Nanobody changes against RusA, design by design

The target is the crossover junction endodeoxyribonuclease RusA: MSIITAVLELPWTKPPMSMNDRMHWAQKAKLTKRIRAEAGILACRNRLPTGLDHVTVALVYRPRDRRRRDTDNLMPVLKALCDGLVDHGLVTDDTPQWMTKHMPRLDEPHKGTGGAMWLEVTWEVPEAADERQRPAQPAPAATALDTKDHR

The starting nanobody is: DVQLVESGGGLVHPGGSLRLSCAASGRTFSSYHMGWFRQAPGKDREFVAAILRDGINKYYADSVQGRFTISRDNDKNSVYLQMNSLKPEDTAVYYCAAEKGTVVALYPEFYDYWGRGTQVTVSS

This is the structural model for those sequences.
Amino acid sequence: MSIITAVLELPWTKPPMSMNDRMHWAQKAKLTKRIRAEAGILACRNRLPTGLDHVTVALVYRPRDRRRRDTDNLMPVLKALCDGLVDHGLVTDDTPQWMTKHMPRLDEPHKGTGGAMWLEVTWEVPEAADERQRPAQPAPAATALDTKDHR
Amino acid sequence: DVQLVESGGGLVHPGGSLRLSCAASGRTFSSYHMGWFRQAPGKDREFVAAILRDGINKYYADSVQGRFTISRDNDKNSVYLQMNSLKPEDTAVYYCAAEKGTVVALYPEFYDYWGRGTQVTVSS
């Protein structure tokens, strides 16, 4: 039995949404939808498999400083990301039969770096591995799309 | 693109230590996640350790946790694997690997760049 972990870097240096009163409910709904869609895009780009029997998901945030932060504030982000993984078809649903969601983790800040966020997605495969439970093969390359960021 | 060359392999008795080095050449080493993988004869290539491009986040296979340490030095464009308390089961060719994107660091198919490997043999 082999344990496979995918580490998906998220495009944020701090949570894109948190439990706070600065954002109108309609804005929160729009942002939730964007986070969900982003998870699906990341799953596809990183060739995460589909049709797995069970996965474990952990959202990790490494803040830029040691200010006190409540991990419960990350729950809306985690929920939206998991919905996006389900949209991808990673598992059938986000209920415990299919998905274990760990409480989001705060990692220690590292001086001289900004914040970072990522997902750890973990599943098991037999040692004579079933191809459907490995990350899918790359789609035909979308080549050289964003050259100005790589000057 | 990046080119990778491993070194530091050899023959060691059980309980011994080795330090593997991986020298990278090419553009923007600091943009790459780095990993060590190994392949024993007749077996699939397996994950050993990874260090993300931030130099902070590290992951280890359960079989080496507590015995092996991955590190990187961006000034020397190098990644290291310190291997302590070596066992016969650690005998394999060890490969350095690199990946740039928002990648699955812990699975070989997601690494685009590979070294040629260095042999580690743990034997009486």

Numbering runs sequentially along each chain, without an antibody scheme. All structures and outcomes here are computed, and none has been measured.

The site centers on RusA's N-terminal strand, from I4 to E9, and the strand carrying W118 and E120. The nanobody's CDR2 lies across these, with salt bridges to target E9 and R62. CDR3 reaches target I4 and T5, N46 and R47 at the end of a helix, and R134 and P135 toward the C-terminus. Each design changes the nanobody and is compared with the template, meaning the best design so far.

1. T28→G makes no appreciable predicted difference. This CDR1 position has no steady contact with RusA as either threonine or glycine, so although the pose shifts, no interaction depends on the deleted side chain. The starting nanobody remains the template.

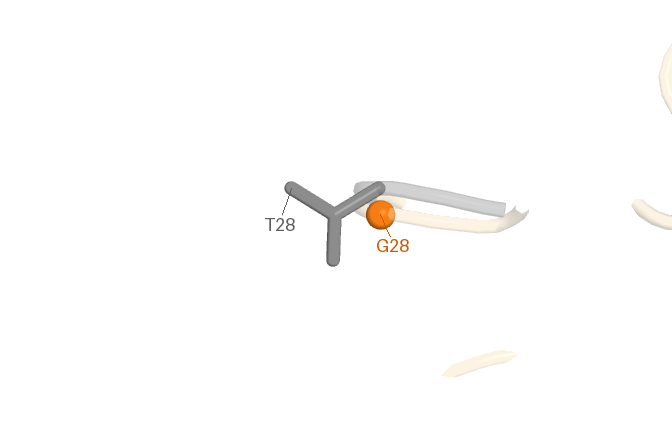
T28→G with the old binder laid onto the new pose; close-ups show old side chains in gray, new ones in orange and target residues in blue, though none is near enough here. Only one of the repeated predictions is pictured each time, with dashes for its possible hydrogen bonds; the discussion ignores those that don't recur across predictions.

2. N57→F, T102→I and F110→T together give a large predicted loss. In the template, N57 rests against target W118, T102 hydrogen-bonds to target N46, and F110 covers target N46 and R47. Isoleucine lacks the hydroxyl and threonine lacks the ring, but the variant has no reliable placement, so the blame cannot be divided.

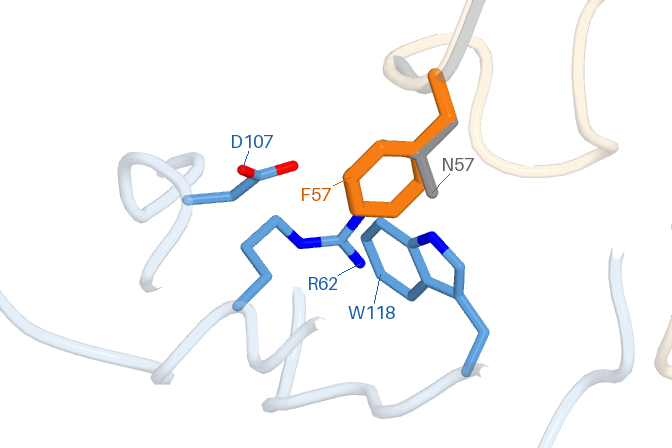
N57→F laid onto the template's pose, near target R62, D107 and W118.

3. R53→N, N57→D and F110→G are disfavored by the calculation, and the complex becomes uncertain. Asparagine cannot keep R53's salt bridge to target E9, aspartate brings a charge next to target W118, and glycine leaves no side chain for target N46 and R47. Any of these could contribute.

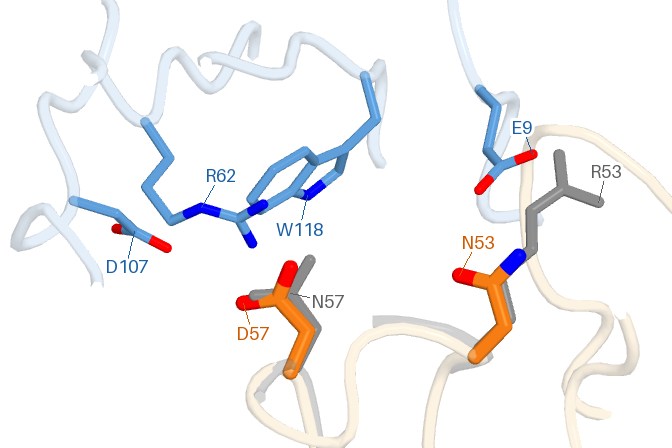
N57→D and R53→N laid onto the template's pose, with target E9, R62, D107 and W118.

4. Y107→D alone is a predicted loss. The tyrosine lies against target I4, R134 and P135 and hydrogen-bonds to R134. An aspartate might in principle pair with that arginine, but no dependable pose emerges. In this template, the ring's broad contact seems to help seat CDR3.

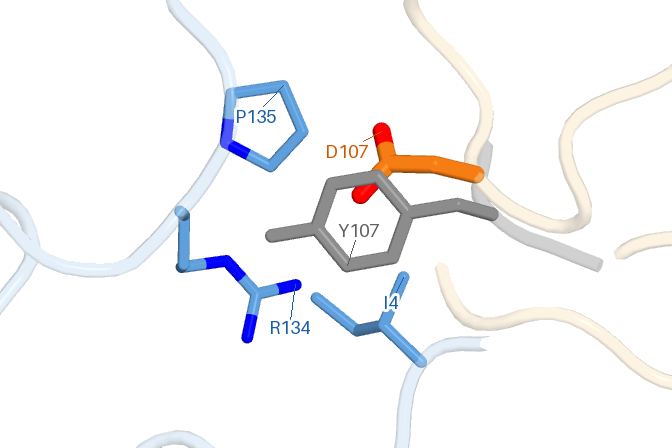
Y107→D beside target I4, R134 and P135.

5. Y59→E, V104→A and F110→W are strongly disfavored, leaving the docking unresolved. Y59 normally contacts target V7 and E120 and hydrogen-bonds to W118 and E120, so a glutamate there would lose the ring and face another acid. That is a plausible cause, though V104 also grazes target T5 to V7, and tryptophan adds bulk by target N46 and R47.

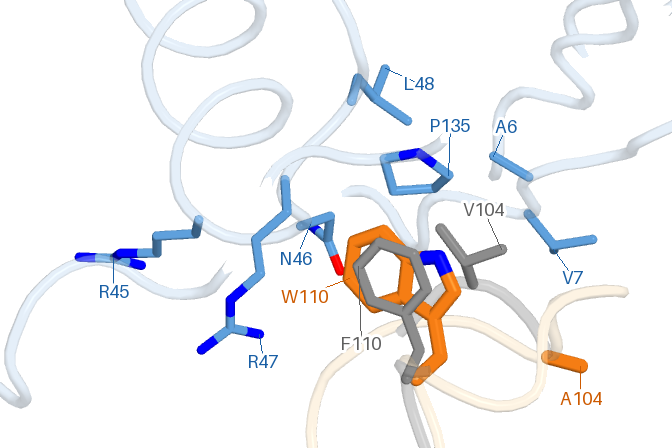
F110→W and V104→A laid onto the template's pose, with target residues including A6, V7, N46 and R47.

6. D54→G, A105→V and F110→Y bring a large predicted gain. Glycine gives up the salt bridge to target R62, which the binder's I56 now touches. V105 reaches target A6, where alanine had no steady contact. As the pose shifts, Y110 trades the phenylalanine's contacts with target N46 and R47 for P135, P138 and a hydrogen bond to the A136 backbone. This design alone cannot apportion the credit, and all three changes enter the template.

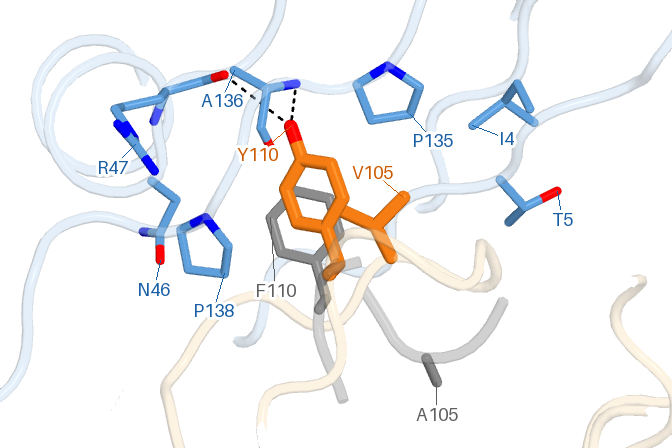
F110→Y and A105→V, with target residues including T5, N46, R47, P135, A136 and P138.

7. With L52→I, Y59→R and Y113→F, the result is a large predicted loss and no trustworthy pose. L52 only brushes target V7, and Y113 only brushes target A144 and T147. Y59 has much more to lose, which makes it the main suspect: arginine complements target E120 in charge but may not reproduce the ring's fit against V7.

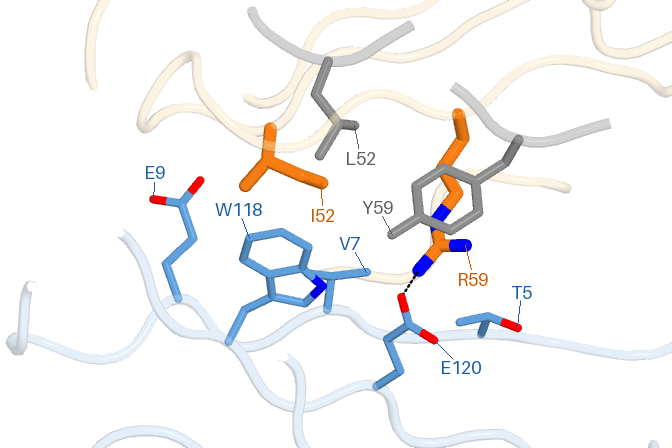
Y59→R and L52→I, with target T5, V7, E9, W118 and E120.

8. T102→R is favored by the calculation. In the current template, position 102 makes a backbone-to-backbone hydrogen bond with target E9. Arginine keeps it and extends to target P11 and L42, while the binder's V103 also gains contact with L42. The long side chain probably helps by linking the strand contact to the nearby helix. R102 is carried forward.

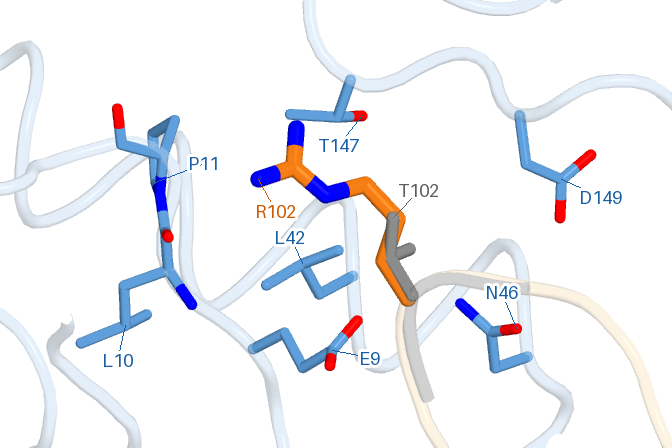
T102→R, with target residues including E9, L10, P11, L42 and N46.

9. A large predicted loss follows from R53→S, Y59→R and R102→Y. The changes remove the charge paired with target E9, the ring by target V7 and E120, and the flexible chain reaching target P11 and L42. With three established contacts disturbed and no credible pose, none can be singled out.

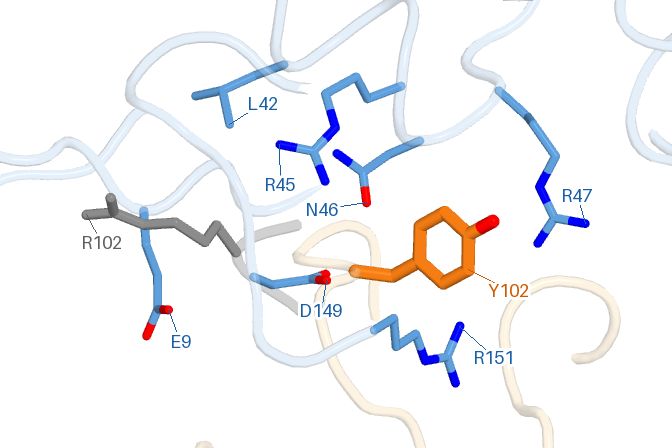
R102→Y laid onto the template's pose, with target residues including E9, L42 and N46.

10. I56→A, V103→I and E109→R are heavily disfavored, and the binder cannot be placed with confidence. Alanine shortens the side chain lying against target R62 and H110. Isoleucine enlarges a valine already nestled among target L8, L42 and N46, and R109 puts a positive charge near target R134. Lost contact, crowding and repulsion are all possible explanations.

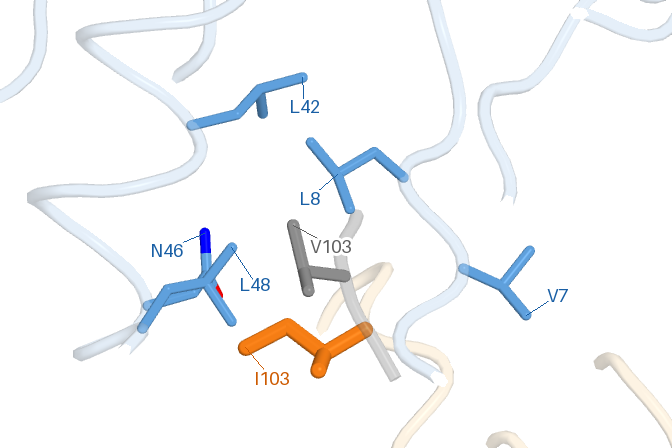
V103→I laid onto the template's pose, among target V7, L8, L42, N46 and L48.

11. E99→R, V105→M and Y110→H come out about even in the calculation. The pose shifts, with R99 just reaching target N46 and M105 adding target L48 to the A6 contact. H110 loses the hydrogen bond that tyrosine makes, in this template, to the backbone of target R47. The effects may cancel or may each be small, and the template stays as it is.

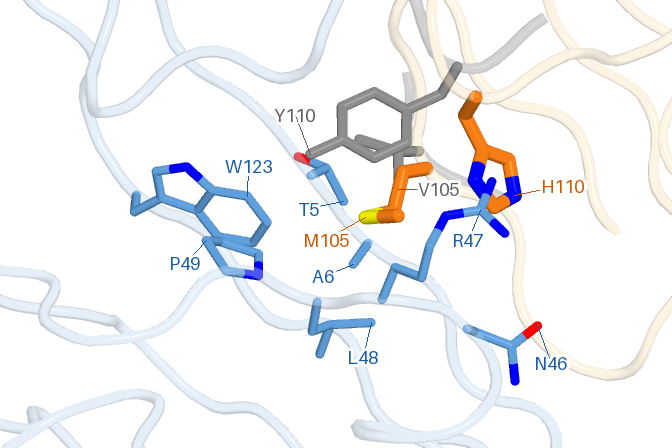
V105→M and Y110→H, with target residues including A6, R47, L48 and W123.

12. G54→D, restoring the original residue, is a predicted gain. Glycine has no steady contact, whereas aspartate re-forms the salt bridge to target R62. This suggests that design 6 advanced despite its glycine, through one or both CDR3 changes. D54 returns to the template.

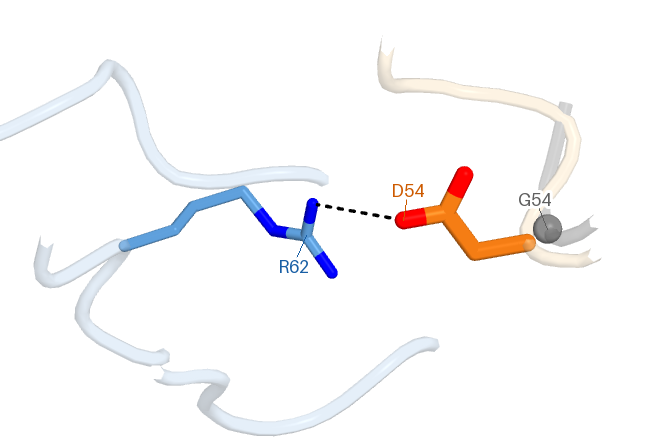
G54→D beside target R62.

13. Reverting with V105→A produces a large predicted loss. Valine sits against target A6, while alanine only skims T5 and A6. The pose shifts, the binder's R102 and V103 both leave target L42, and R102 loses a salt bridge to target E38. New contacts with target E9, N46 and L48 do not compensate. A hydrophobic side chain larger than alanine appears to hold the loop in position, consistent with methionine being tolerated in design 11.

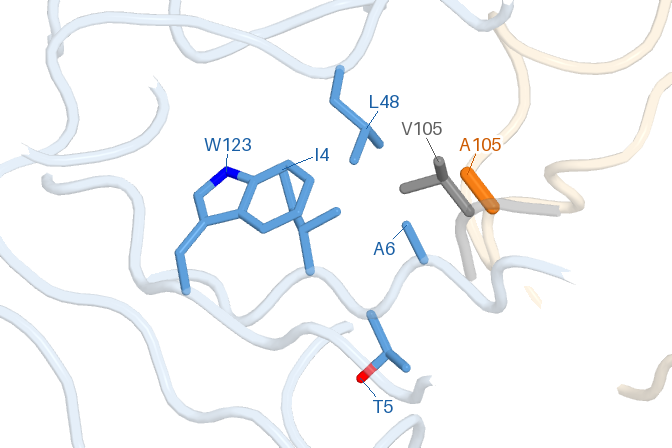
V105→A, with target I4, T5, A6, L48 and W123.

14. Y107→D, applied to the current template, is neutral in the calculation. Aspartate keeps the contact with target I4 but not the hydrogen bond to R134, and the binder's E109 leaves target Q137 as the pose shifts. The same change was a loss in design 4, so the strengthened CDR3 may now depend less on the tyrosine. The change is not adopted here.

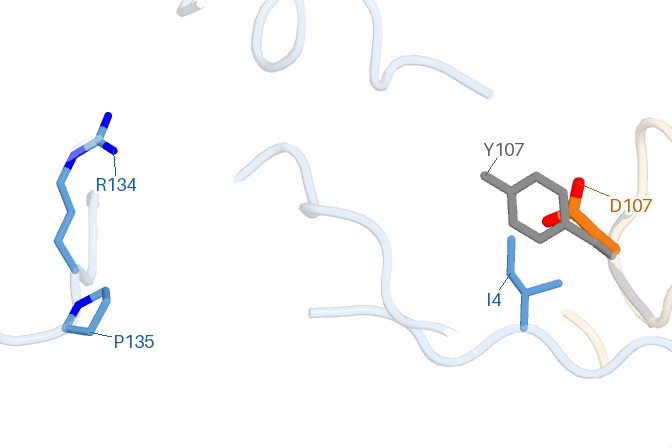
Y107→D, with target I4, R134 and P135.

15. L106→F leaves the prediction essentially level. Both residues touch target T5 and share a backbone hydrogen bond with it. The ring also reaches target V7, but the binder's V104 loses its contact there, so one contact seems simply to replace another. The template is unchanged.

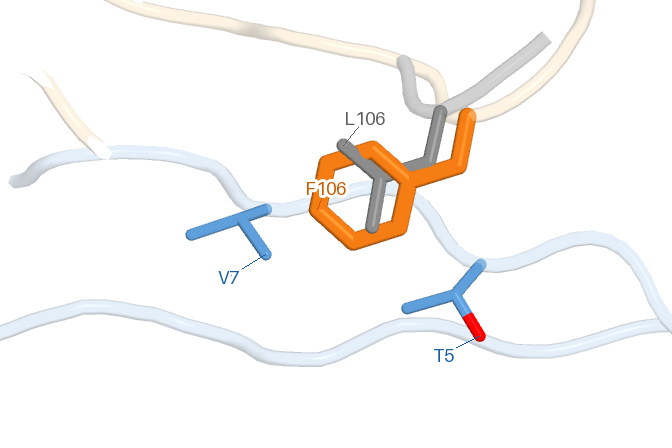
L106→F against target T5 and V7.

16. E99→K, L106→F and Y107→D together are favored by the calculation. F106 and D107 make the same contacts as they do singly, with the same losses at target V7, R134 and Q137. Position 99 moves from a faint contact with target L145 to one with N46, and in the shifted pose V105 gains target W123. Since K99 is never tested alone, the gain could come from it or from the combination. All three changes are carried forward.

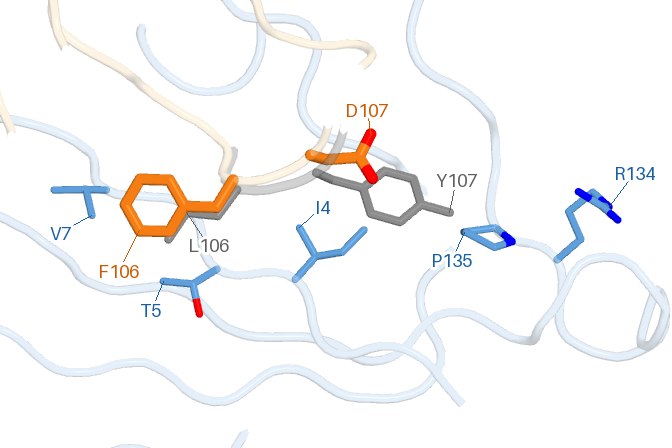
L106→F and Y107→D, with target I4, T5, V7, R134 and P135.

17. R53→H, N57→H and F106→Y amount to a large predicted loss, with no settled pose. Histidine is shorter than arginine and mostly uncharged, so it is unlikely to maintain the salt bridge to target E9. The other changes put a ring beside target W118 and a hydroxyl near target T5 and V7, and their shares are unknown.

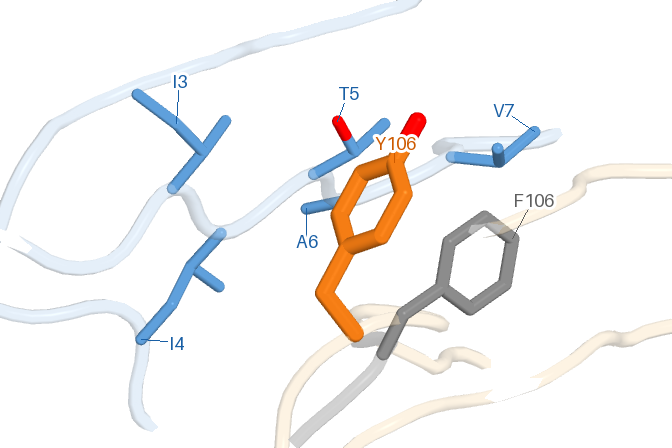
F106→Y laid onto the template's pose, along target I3 to V7.

18. I56→V gives neither a predicted gain nor a loss. The shorter side chain still meets target H110 but no longer R62, suggesting that this contact is dispensable while D54 pairs with the same arginine. The template keeps I56.

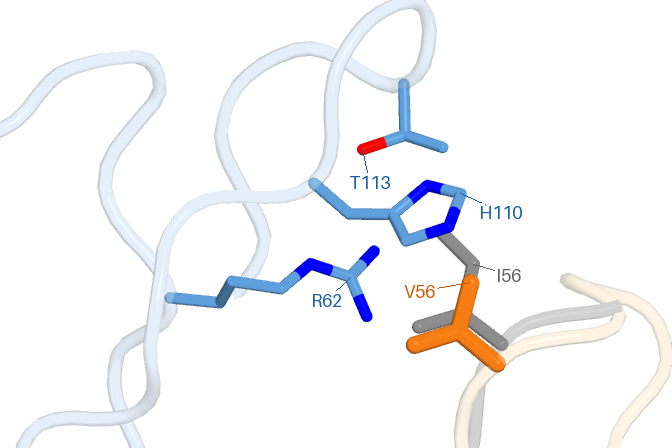
I56→V, with target R62, H110 and T113.

The best design overall is design 16, a large predicted gain over the start, with a confidently modelled interface. It carries E99→K, T102→R, A105→V, L106→F, Y107→D and F110→Y.

Its sequence is: DVQLVESGGGLVHPGGSLRLSCAASGRTFSSYHMGWFRQAPGKDREFVAAILRDGINKYYADSVQGRFTISRDNDKNSVYLQMNSLKPEDTAVYYCAAKKGRVVVFDPEYYDYWGRGTQVTVSS

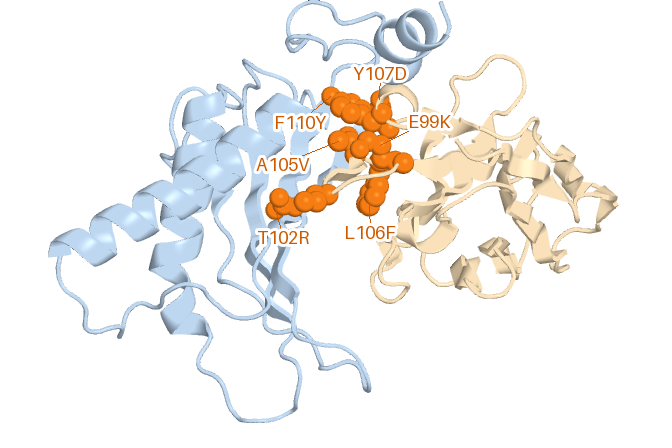
The final complex, with the target in pale blue, the binder in pale orange and side chains that differ from the start as orange spheres.

The predictions favor a CDR3 that runs along RusA's N-terminal strand, with the backbones of binder residues 102, 104 and 106 hydrogen-bonding to target E9, V7 and T5. The clearest side-chain preferences are valine over alanine at 105, against target A6 and W123, and arginine over threonine at 102, reaching target L42. V103 fits among target L8, L42 and N46. Either leucine or phenylalanine serves at 106, while the tyrosine at 107 becomes optional only in the later template.

In CDR2, the calculation favors an acid at 54 for target R62. It also supports keeping R53 for target E9, N57 against W118, and Y59 by V7 and E120. Every design that replaces one of those three is disfavored, although always alongside other changes. On these predictions, avoid shrinking 105 to alanine, removing either CDR2 salt bridge, or exchanging the Y59 ring for a charged side chain.